# A minibinder against a DUF600 protein from Maribacter

A tyrosine flanked by two acidic residues marked this site, in a loop of a DUF600 family protein from Maribacter. Beside it ran strands bearing aromatic, polar and charged side chains. The binder was an 86-residue miniprotein. All structures and effects described here came from computation, and none was measured in an experiment.

Target sequence: MIPENIKDLIAKLKEKTKNNNAKWQTSSGENEFQIKLDAGKIVIDSFHNEYDNEWYVSFGIYNKEGNEVIRNTVEQSDISGDYELLLDFHETVQNSYLKTDETINKMIFEINGKDEVGEIDSPLPF

Starting binder: GEHTIRVDVEGDDASIYIYVDDDIKTVVVTLPNNTRVIVTVYPNRNYADVMVRSDDGSLYIRRVYVEKGKTLEVEVKDGIVEIKVE

Backbone model:
């Protein structure tokens, strides 16, 4: 069960992220994102474990010294709602990092402004 | 030959050392208290998954990002899991 102060931290950071006021970076993993704050670092990851065929979301906090002070990892089959909370957070971070909304809006603008859209990516046989 | 996996078990405590080379490795250790420690290293994906399932059904799982040429150390002592990459 994720503690209430951590849920509050997630909610506040999620709001900053939705408003493009959080500077997330990828870390060592393809789905692992980190953000550095003055007090330390927050890490959020989403991954599939092939051994048990289960999905996990992992949330970590490190202090300034680099020590892990918090780690919550929740499996998809968990019934408490914690998986959904962390997954929603991870998706918010990922969409912000990838500029998903900006990209979609630019595509909508292009489609609305053209009679025909799409390009054929056909390499020439030379 | 060269040993890329070392497992030390003392009572209900375990230390697992894996040198990350090109091969996928899975190490499974069952301790006397029925704690299971499962470590799978995916060298070409630059990570390992560490799982510890206790007899009471609790699960510790963590993806650890580790490059080839490093040694992954997983220590389970008094029910506490510590992971180092050296």
């Amino acid at each position: 069960m994720i503690p209430e102060n951590i849920k509050d931290l997630i909610a506040k950071l999620k709001e900053k992220t939705k408003n493009n006021n959080a500077k997330w970076q990828t870390s060592s993993g393809e789905n692992e994102f980190q953000i550095k704050l003055d007090a330390g670092k927050i890490v959020i990851d989403s991954f599939h474990n092939e051994y048990d065929n289960e999905w996990y979301v992992s949330f970590g906090i490190y202090n300034k010294e680099g020590n892990e002070v918090i780690r919550n990892t929740v499996e998809q089959s968990d019934i408490s709602g914690d998986y959904e909370l962390l997954l929603d957070f991870h998706e918010t971070v990922q969409n912000s990092y990838l500029k998903t909304d900006e990209t979609i809006n630019k595509m909508i603008f292009e489609i609305n402004g053209k009679d025909e859209v799409g390009e054929i990516d056909s390499p020439l046989p030379f | 030959g060269e040993h890329t996996i070392r497992v030390d078990v003392e009572g209900d405590d375990a230390s697992i050392y894996i040198y990350v080379d090109d091969d996928i490795k899975t190490v499974v250790v069952t301790l006397p208290n029925n704690t299971r420690v499962i470590v799978t290293v995916y060298p070409n994906r630059n990570y390992a998954d560490v799982m510890v399932r206790s007899d009471d059904g609790s699960l510790y799982i963590r993806r650890v990002y580790v490059e080839k040429g490093k040694t992954l150390e997983v220590e389970v002592k008094d029910g506490i899991v510590e992971i180092k990459v050296e």

At the start, the binder's I38 and M51 rested against that tyrosine, target Y51. Binder strand 6 supplied L59, I61, R62, R63 and Y65, which reached mainly toward the target's strands. Each round tested swaps in the binder against the working design, the best found up to then.

## Round 1: I38T and R45Y

I38T with R45Y ranked far worse, and no reliable complex was predicted. On binder strand 4, I38 had leaned on target Y51, while R45, in a loop, had formed a salt bridge with target E50. Threonine offers less nonpolar surface and tyrosine has no charge, so either swap could have been responsible.

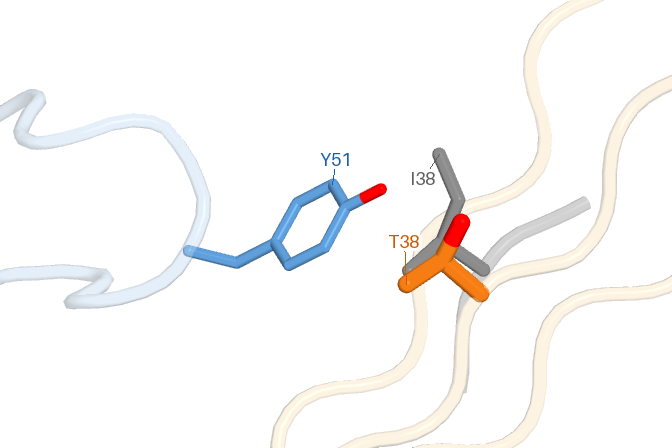
I38T beside target Y51, with the old side chain in gray, the new one in orange and the target in blue. Here and below, any dashes link polar atoms that lie close in one sampled model; the text follows the consensus of the predictions, so the two can differ.

## Round 2: I38K and L59I

The pair I38K and L59I also ranked far worse, leaving the binder's placement uncertain. Lysine brought a charge to the position facing target Y51. On strand 6, isoleucine altered the branching of a side chain that had touched target Y56. Both rounds changing I38 had fared badly, though neither isolated it.

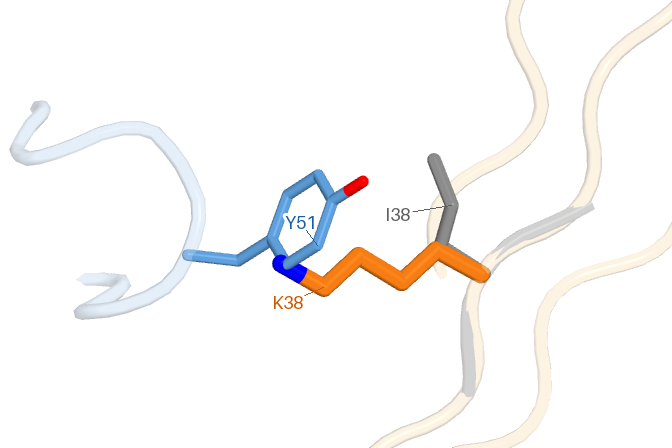
I38K near target Y51, overlaid on the earlier design's pose.

## Round 3: Y42A and R63F

Together, Y42A and R63F were expected to hurt greatly, and the model found no convincing arrangement. Y42, on strand 4, had only grazed target E50. R63 had lain against target F47 and hydrogen-bonded to the backbone of target H48, a bond that a phenylalanine side chain cannot make.

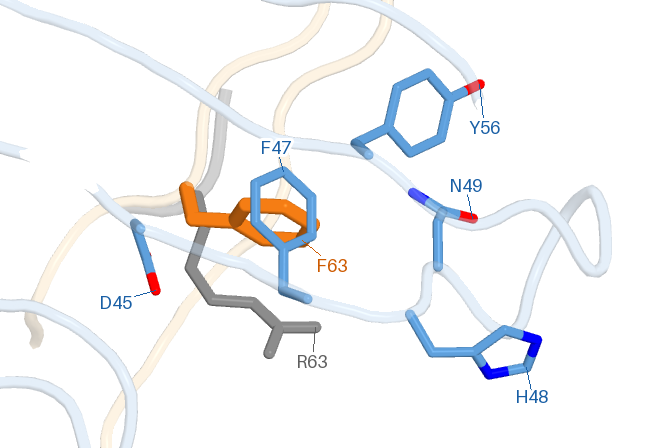
R63F among target D45, F47 and H48, overlaid on the earlier design's pose.

## Round 4: R36W and D49Q

With R36W and D49Q, the design ranked far worse and had no dependable binding geometry. R36, on strand 4, had merely brushed target Y51, and D49, on strand 5, had skimmed target F47, H48 and N49. Such faint contacts did not explain the result.

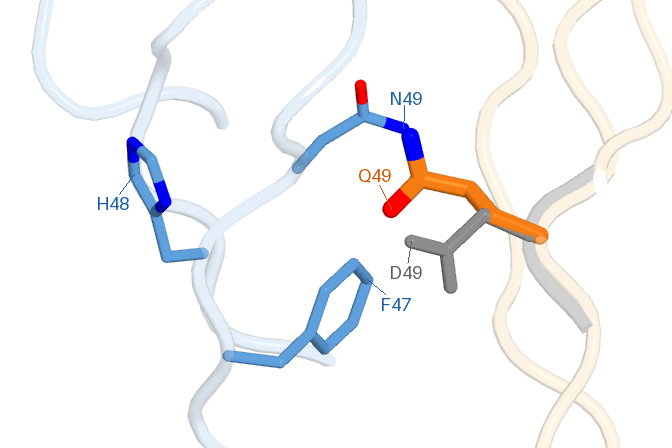
D49Q near target F47, H48 and N49, overlaid on the earlier design's pose.

## Round 5: G1S and T26V

G1S and T26V ranked better, and both entered the working design. Position 1 stayed clear of the target. On strand 3, T26 had made no lasting contact, whereas valine met target Y51. Exchanging a hydroxyl for a methyl plausibly suited the aromatic ring, although the swap was not tested alone.

Nearby, binder Y42 gained a hydrogen bond to the backbone of target E50, and binder D49 settled against target F47. Binder R45 lost its salt bridge, and binder M51 left target Y51 and D52.

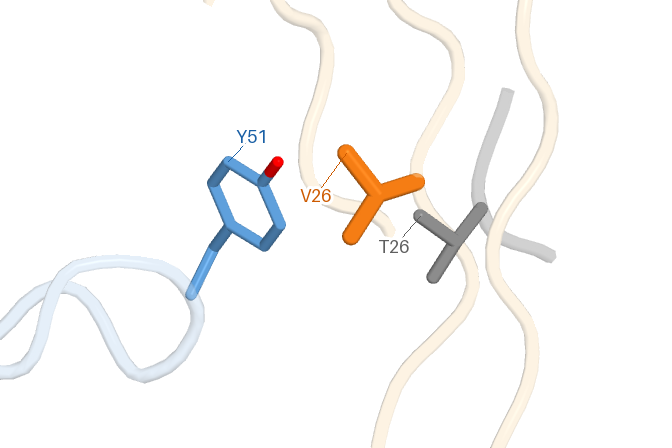
T26V beside target Y51.

## Round 6: M51L and I61G

M51L combined with I61G was expected to help, and both were carried forward. On strand 5, leucine preserved the contact that methionine now had with target Y56. Glycine gave up the packing of I61 against target F47, N49, Y56 and T73 but kept its backbone hydrogen bonds to target S58 and T73. Binder L59 also reached target T73. Removing bulk may have let the backbones fit more comfortably, though the leucine could equally have contributed.

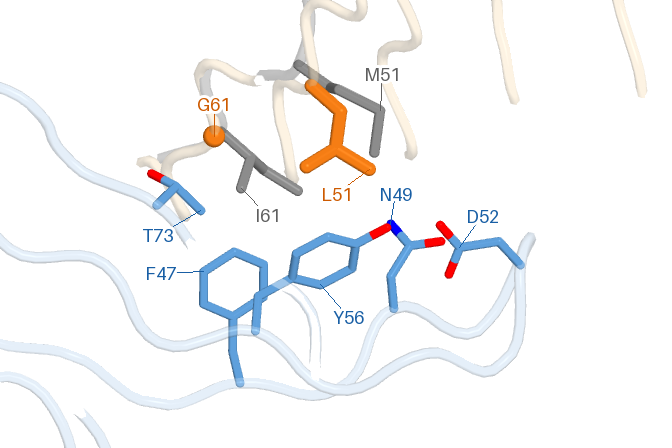
I61G and M51L with target F47, N49, D52, Y56 and T73.

## Round 7: Y17R and R63L

Y17R plus R63L ranked worse. On strand 2, arginine lost the light touch Y17 had on target Y51, and binder Y19 and I24 also came away from that ring. Leucine at 63 still met target F47 but could not bond to the backbone of target H48, suggesting that nonpolar contact filled only part of the arginine's role.

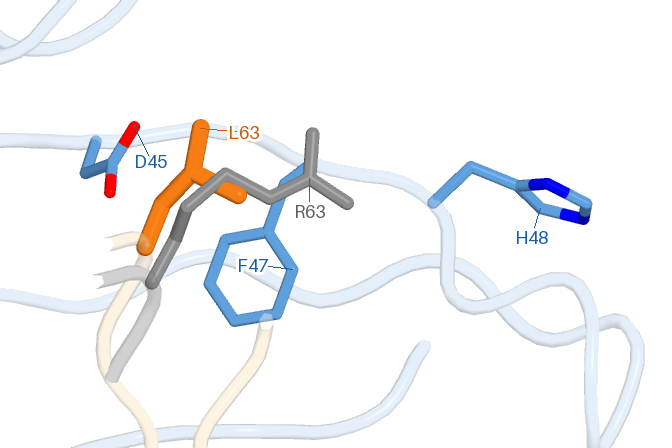
R63L with target D45, F47 and H48.

## Round 8: Y19W

Y19W left the ranking about the same and was not adopted. Tryptophan on strand 2 lay against target Y51 as tyrosine had, with no evident benefit from the larger ring. Binder Y65 lost its contact with target E32 and its hydrogen bond to target D45, apparently at little cost.

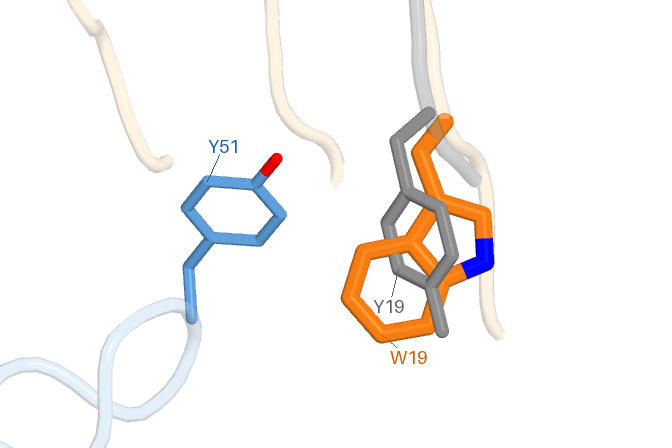
Y19W beside target Y51.

## Round 9: L51I and R62I

Little changed in rank with L51I and R62I, so the working design stood. Isoleucine at binder position 51 still touched target Y56. At 62, it kept the contact with target R71 while removing a positive charge close to another. That relief brought no net advantage in this pair.

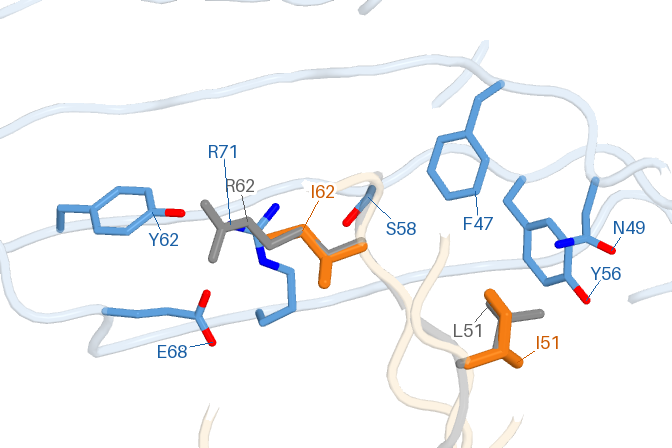
R62I and L51I with target residues including Y56, Y62, E68 and R71.

## Round 10: V26R and Y60E

V26R and Y60E were expected to hurt substantially. Arginine still reached target Y51, but binder Y19 and I24 no longer did. On strand 6, Y60 had rested against target E68 and R71 and hydrogen-bonded to E68; glutamate only brushed target T73. Losing the ring and placing an acid near target E68 was a plausible cause, alongside the new charge at 26.

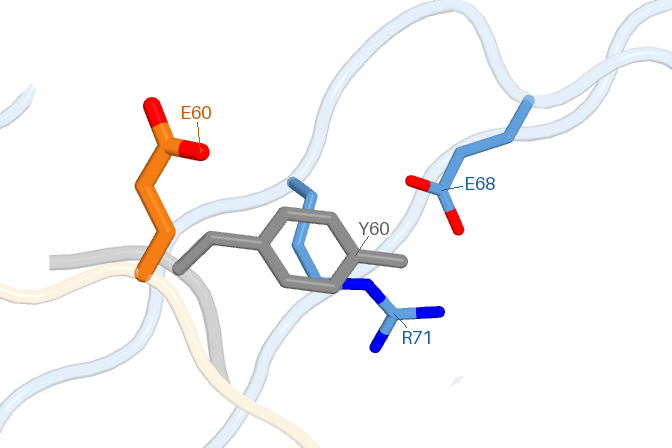
Y60E with target E68 and R71.

## Round 11: R53I

On its own, R53I ranked about level and was set aside. On strand 5, R53 had formed salt bridges with target D52 and E75 and a hydrogen bond to target Y56. Isoleucine held none of these. They seemed to add little, perhaps because water competes well for exposed charges.

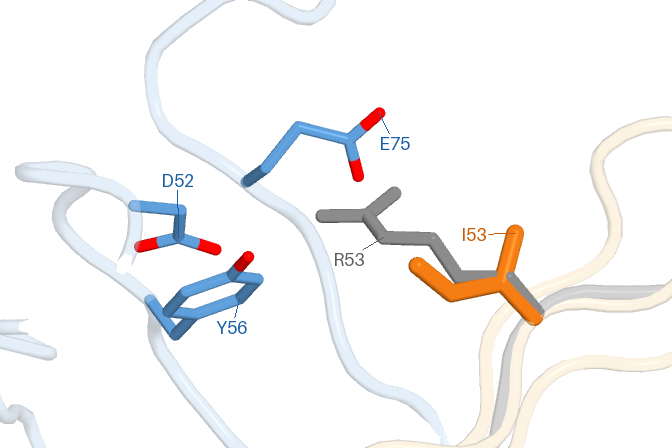
R53I with target D52, Y56 and E75.

## Round 12: Y42F and R63K

The chemically modest swaps Y42F and R63K ranked far worse. Without its hydroxyl, residue 42 lost both its backbone bond and its packing at target E50. Lysine at 63 left target F47 and H48 for a salt bridge with target D45. Keeping a ring and a charge was insufficient, probably because the exact hydrogen-bonding groups mattered at one or both positions.

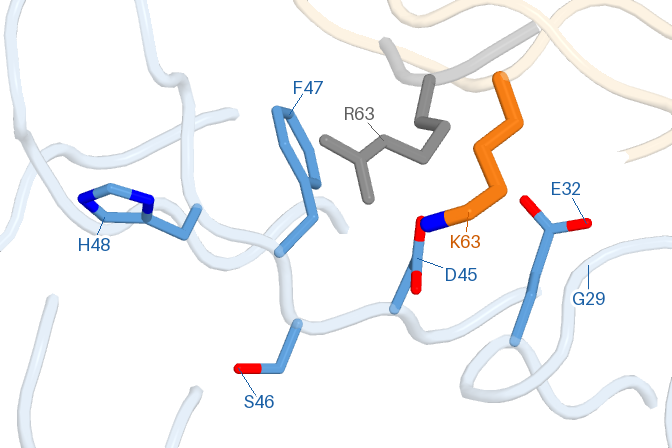
R63K with target residues including D45, F47 and H48.

## Round 13: R53L and R62D

R53L with R62D was expected to hurt badly, and no trustworthy complex emerged. Leucine could not keep the salt bridges of R53, but round 11 had tolerated their loss. Suspicion therefore fell on the aspartate. It might have complemented target R71, yet it was short and lay near the acidic target E68.

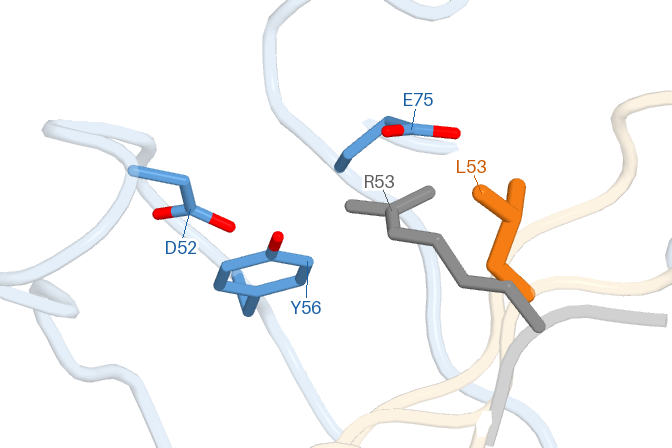
R53L near target D52, Y56 and E75, overlaid on the earlier design's pose.

## Round 14: L59Y and R63W

Introducing L59Y and R63W made the design rank far worse, with its docking unresolved. L59 had fitted against target Y56 and T73, and R63 had engaged target F47 and H48. Either large ring may have crowded the interface, and tryptophan also lacked arginine's flexible reach.

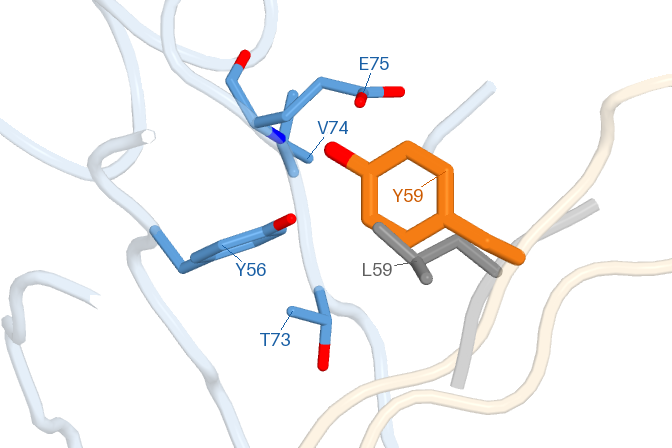
L59Y near target Y56, T73, V74 and E75, overlaid on the earlier design's pose.

## Round 15: L51A and Y60F

L51A and Y60F ranked far worse, again without a credible bound arrangement. Alanine removed most of the side chain that had met target Y56, and phenylalanine lacked the hydroxyl for bonding to target E68. The two losses could not be separated.

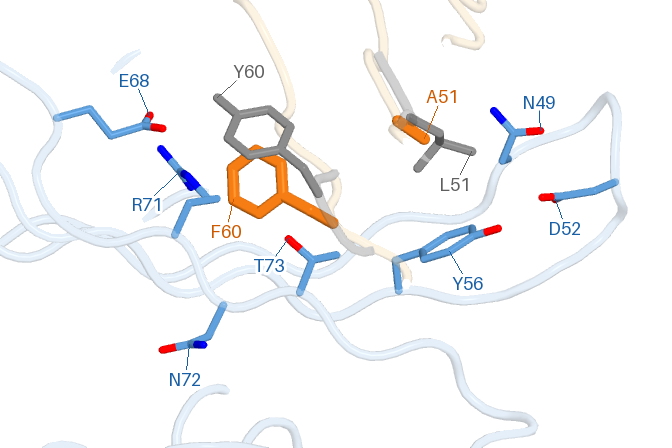
Y60F and L51A near target Y56, E68 and R71, overlaid on the earlier design's pose.

## Round 16: V26F and R63E

Pairing V26F with R63E was expected to hurt severely. The binder moved, and neither new residue kept a stable contact, so the old links to target Y51, F47 and H48 disappeared from these positions. Phenylalanine may have been too bulky, and glutamate could not donate arginine's hydrogen bond.

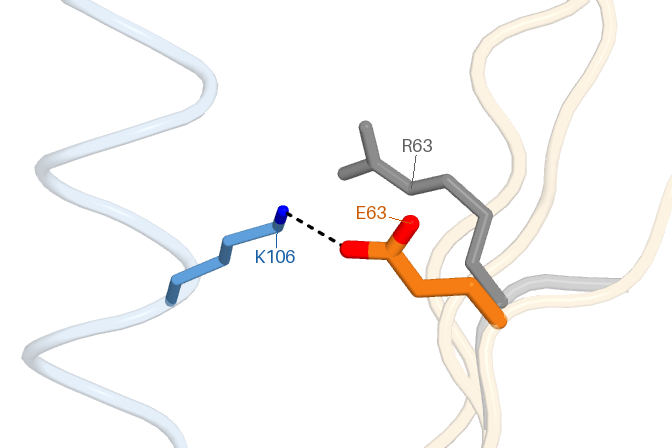
R63E with target K106, the old binder overlaid on the new pose.

## Round 17: L51T and Y65L

The design ranked worse with L51T and Y65L. Threonine still touched target Y56, though with a smaller, more polar side chain. Leucine at 65 retained target S28 but lost target G29, E32 and the bond to D45. That bond had seemed dispensable in round 8, so reduced nonpolar surface at either position was a likelier explanation.

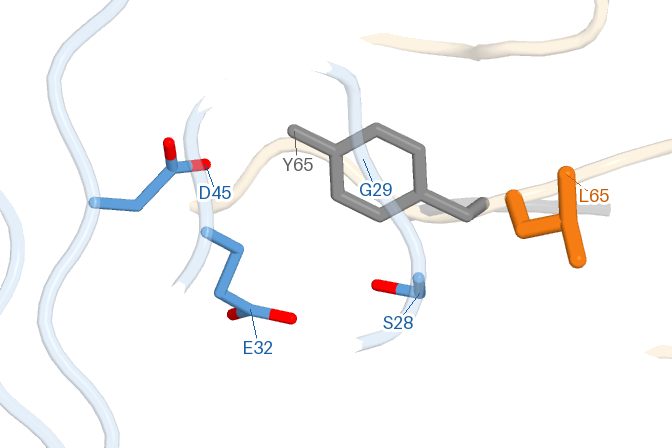
Y65L with target S28, G29, E32 and D45.

## Round 18: L59M and Y65F

L59M and Y65F were expected to make little difference and were not kept. Methionine preserved the contacts with target Y56 and T73. Phenylalanine retained only target S28, just as leucine had, which hinted that the previous decline came from L51T or from losing the ring at 65.

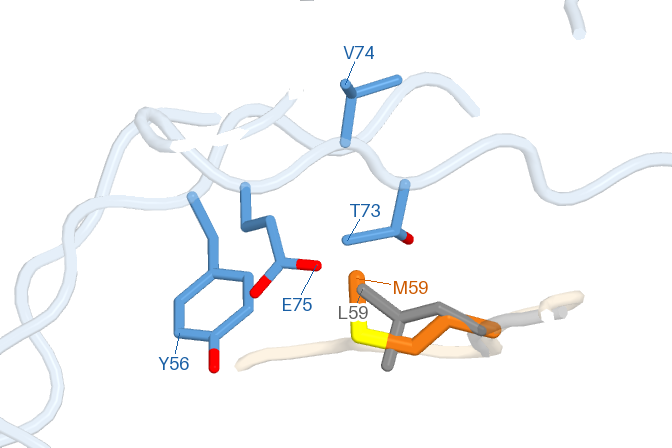
L59M with target Y56, T73, V74 and E75.

## Round 19: A14V

A14V ranked better and joined the working design. Neither residue at this strand 2 position made a lasting target contact, so the effect was presumably indirect, perhaps through valine's preference for strands. Binder L51 gained contact with target N49. Binder Y19 and I24 left target Y51, showing that this loss, seen in several poorer variants, need not be harmful.

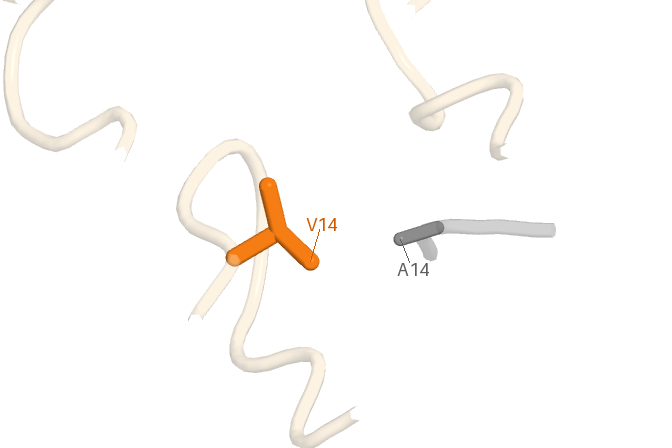
A14V, with the old binder overlaid on the new pose and no target residue close enough to draw.

## The resulting design

The best design carried G1S, A14V, T26V, M51L and I61G. It ranked far better than the start, and its interface was predicted with confidence.

Final binder: SEHTIRVDVEGDDVSIYIYVDDDIKVVVVTLPNNTRVIVTVYPNRNYADVLVRSDDGSLYGRRVYVEKGKTLEVEVKDGIVEIKVE

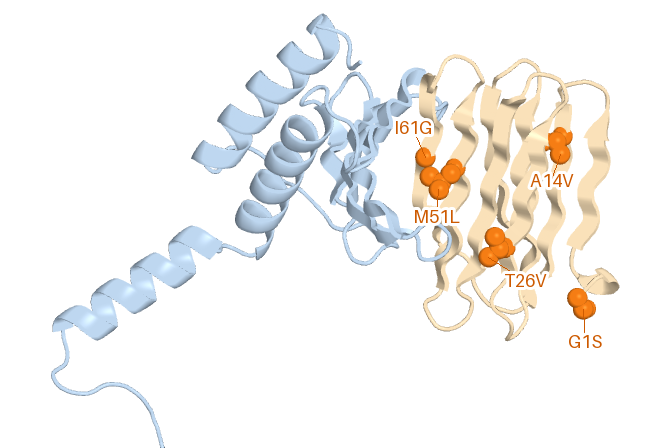
The final complex, with the target in pale blue, the binder in pale orange and side chains that differ from the start as orange spheres.

## What the target wanted

The predictions favored compact nonpolar side chains around target Y51, supplied by binder V26, V28 and I38. Medium aliphatic residues suited target Y56: leucine or isoleucine at binder position 51, and leucine or methionine at 59. Binder position 61 needed no side chain to keep its backbone bonds to target S58 and T73, and valine was preferred to alanine at 14, away from the contacts.

The favored polar groups were specific: binder Y42 bonding to target N49 and the E50 backbone, binder Y60 bonding to target E68, and binder R63 lying against target F47 while bonding to the H48 backbone. Every variant replacing one of them ranked lower, though always with a second swap. The salt bridges of binder R53 and the hydroxyl of binder Y65 appeared optional.

With the same caution about paired swaps, the predictions argued against polar replacements at binder position 38, large residues at 26, small ones at 51, a ring at 59, and acids at 60, 62 or 63.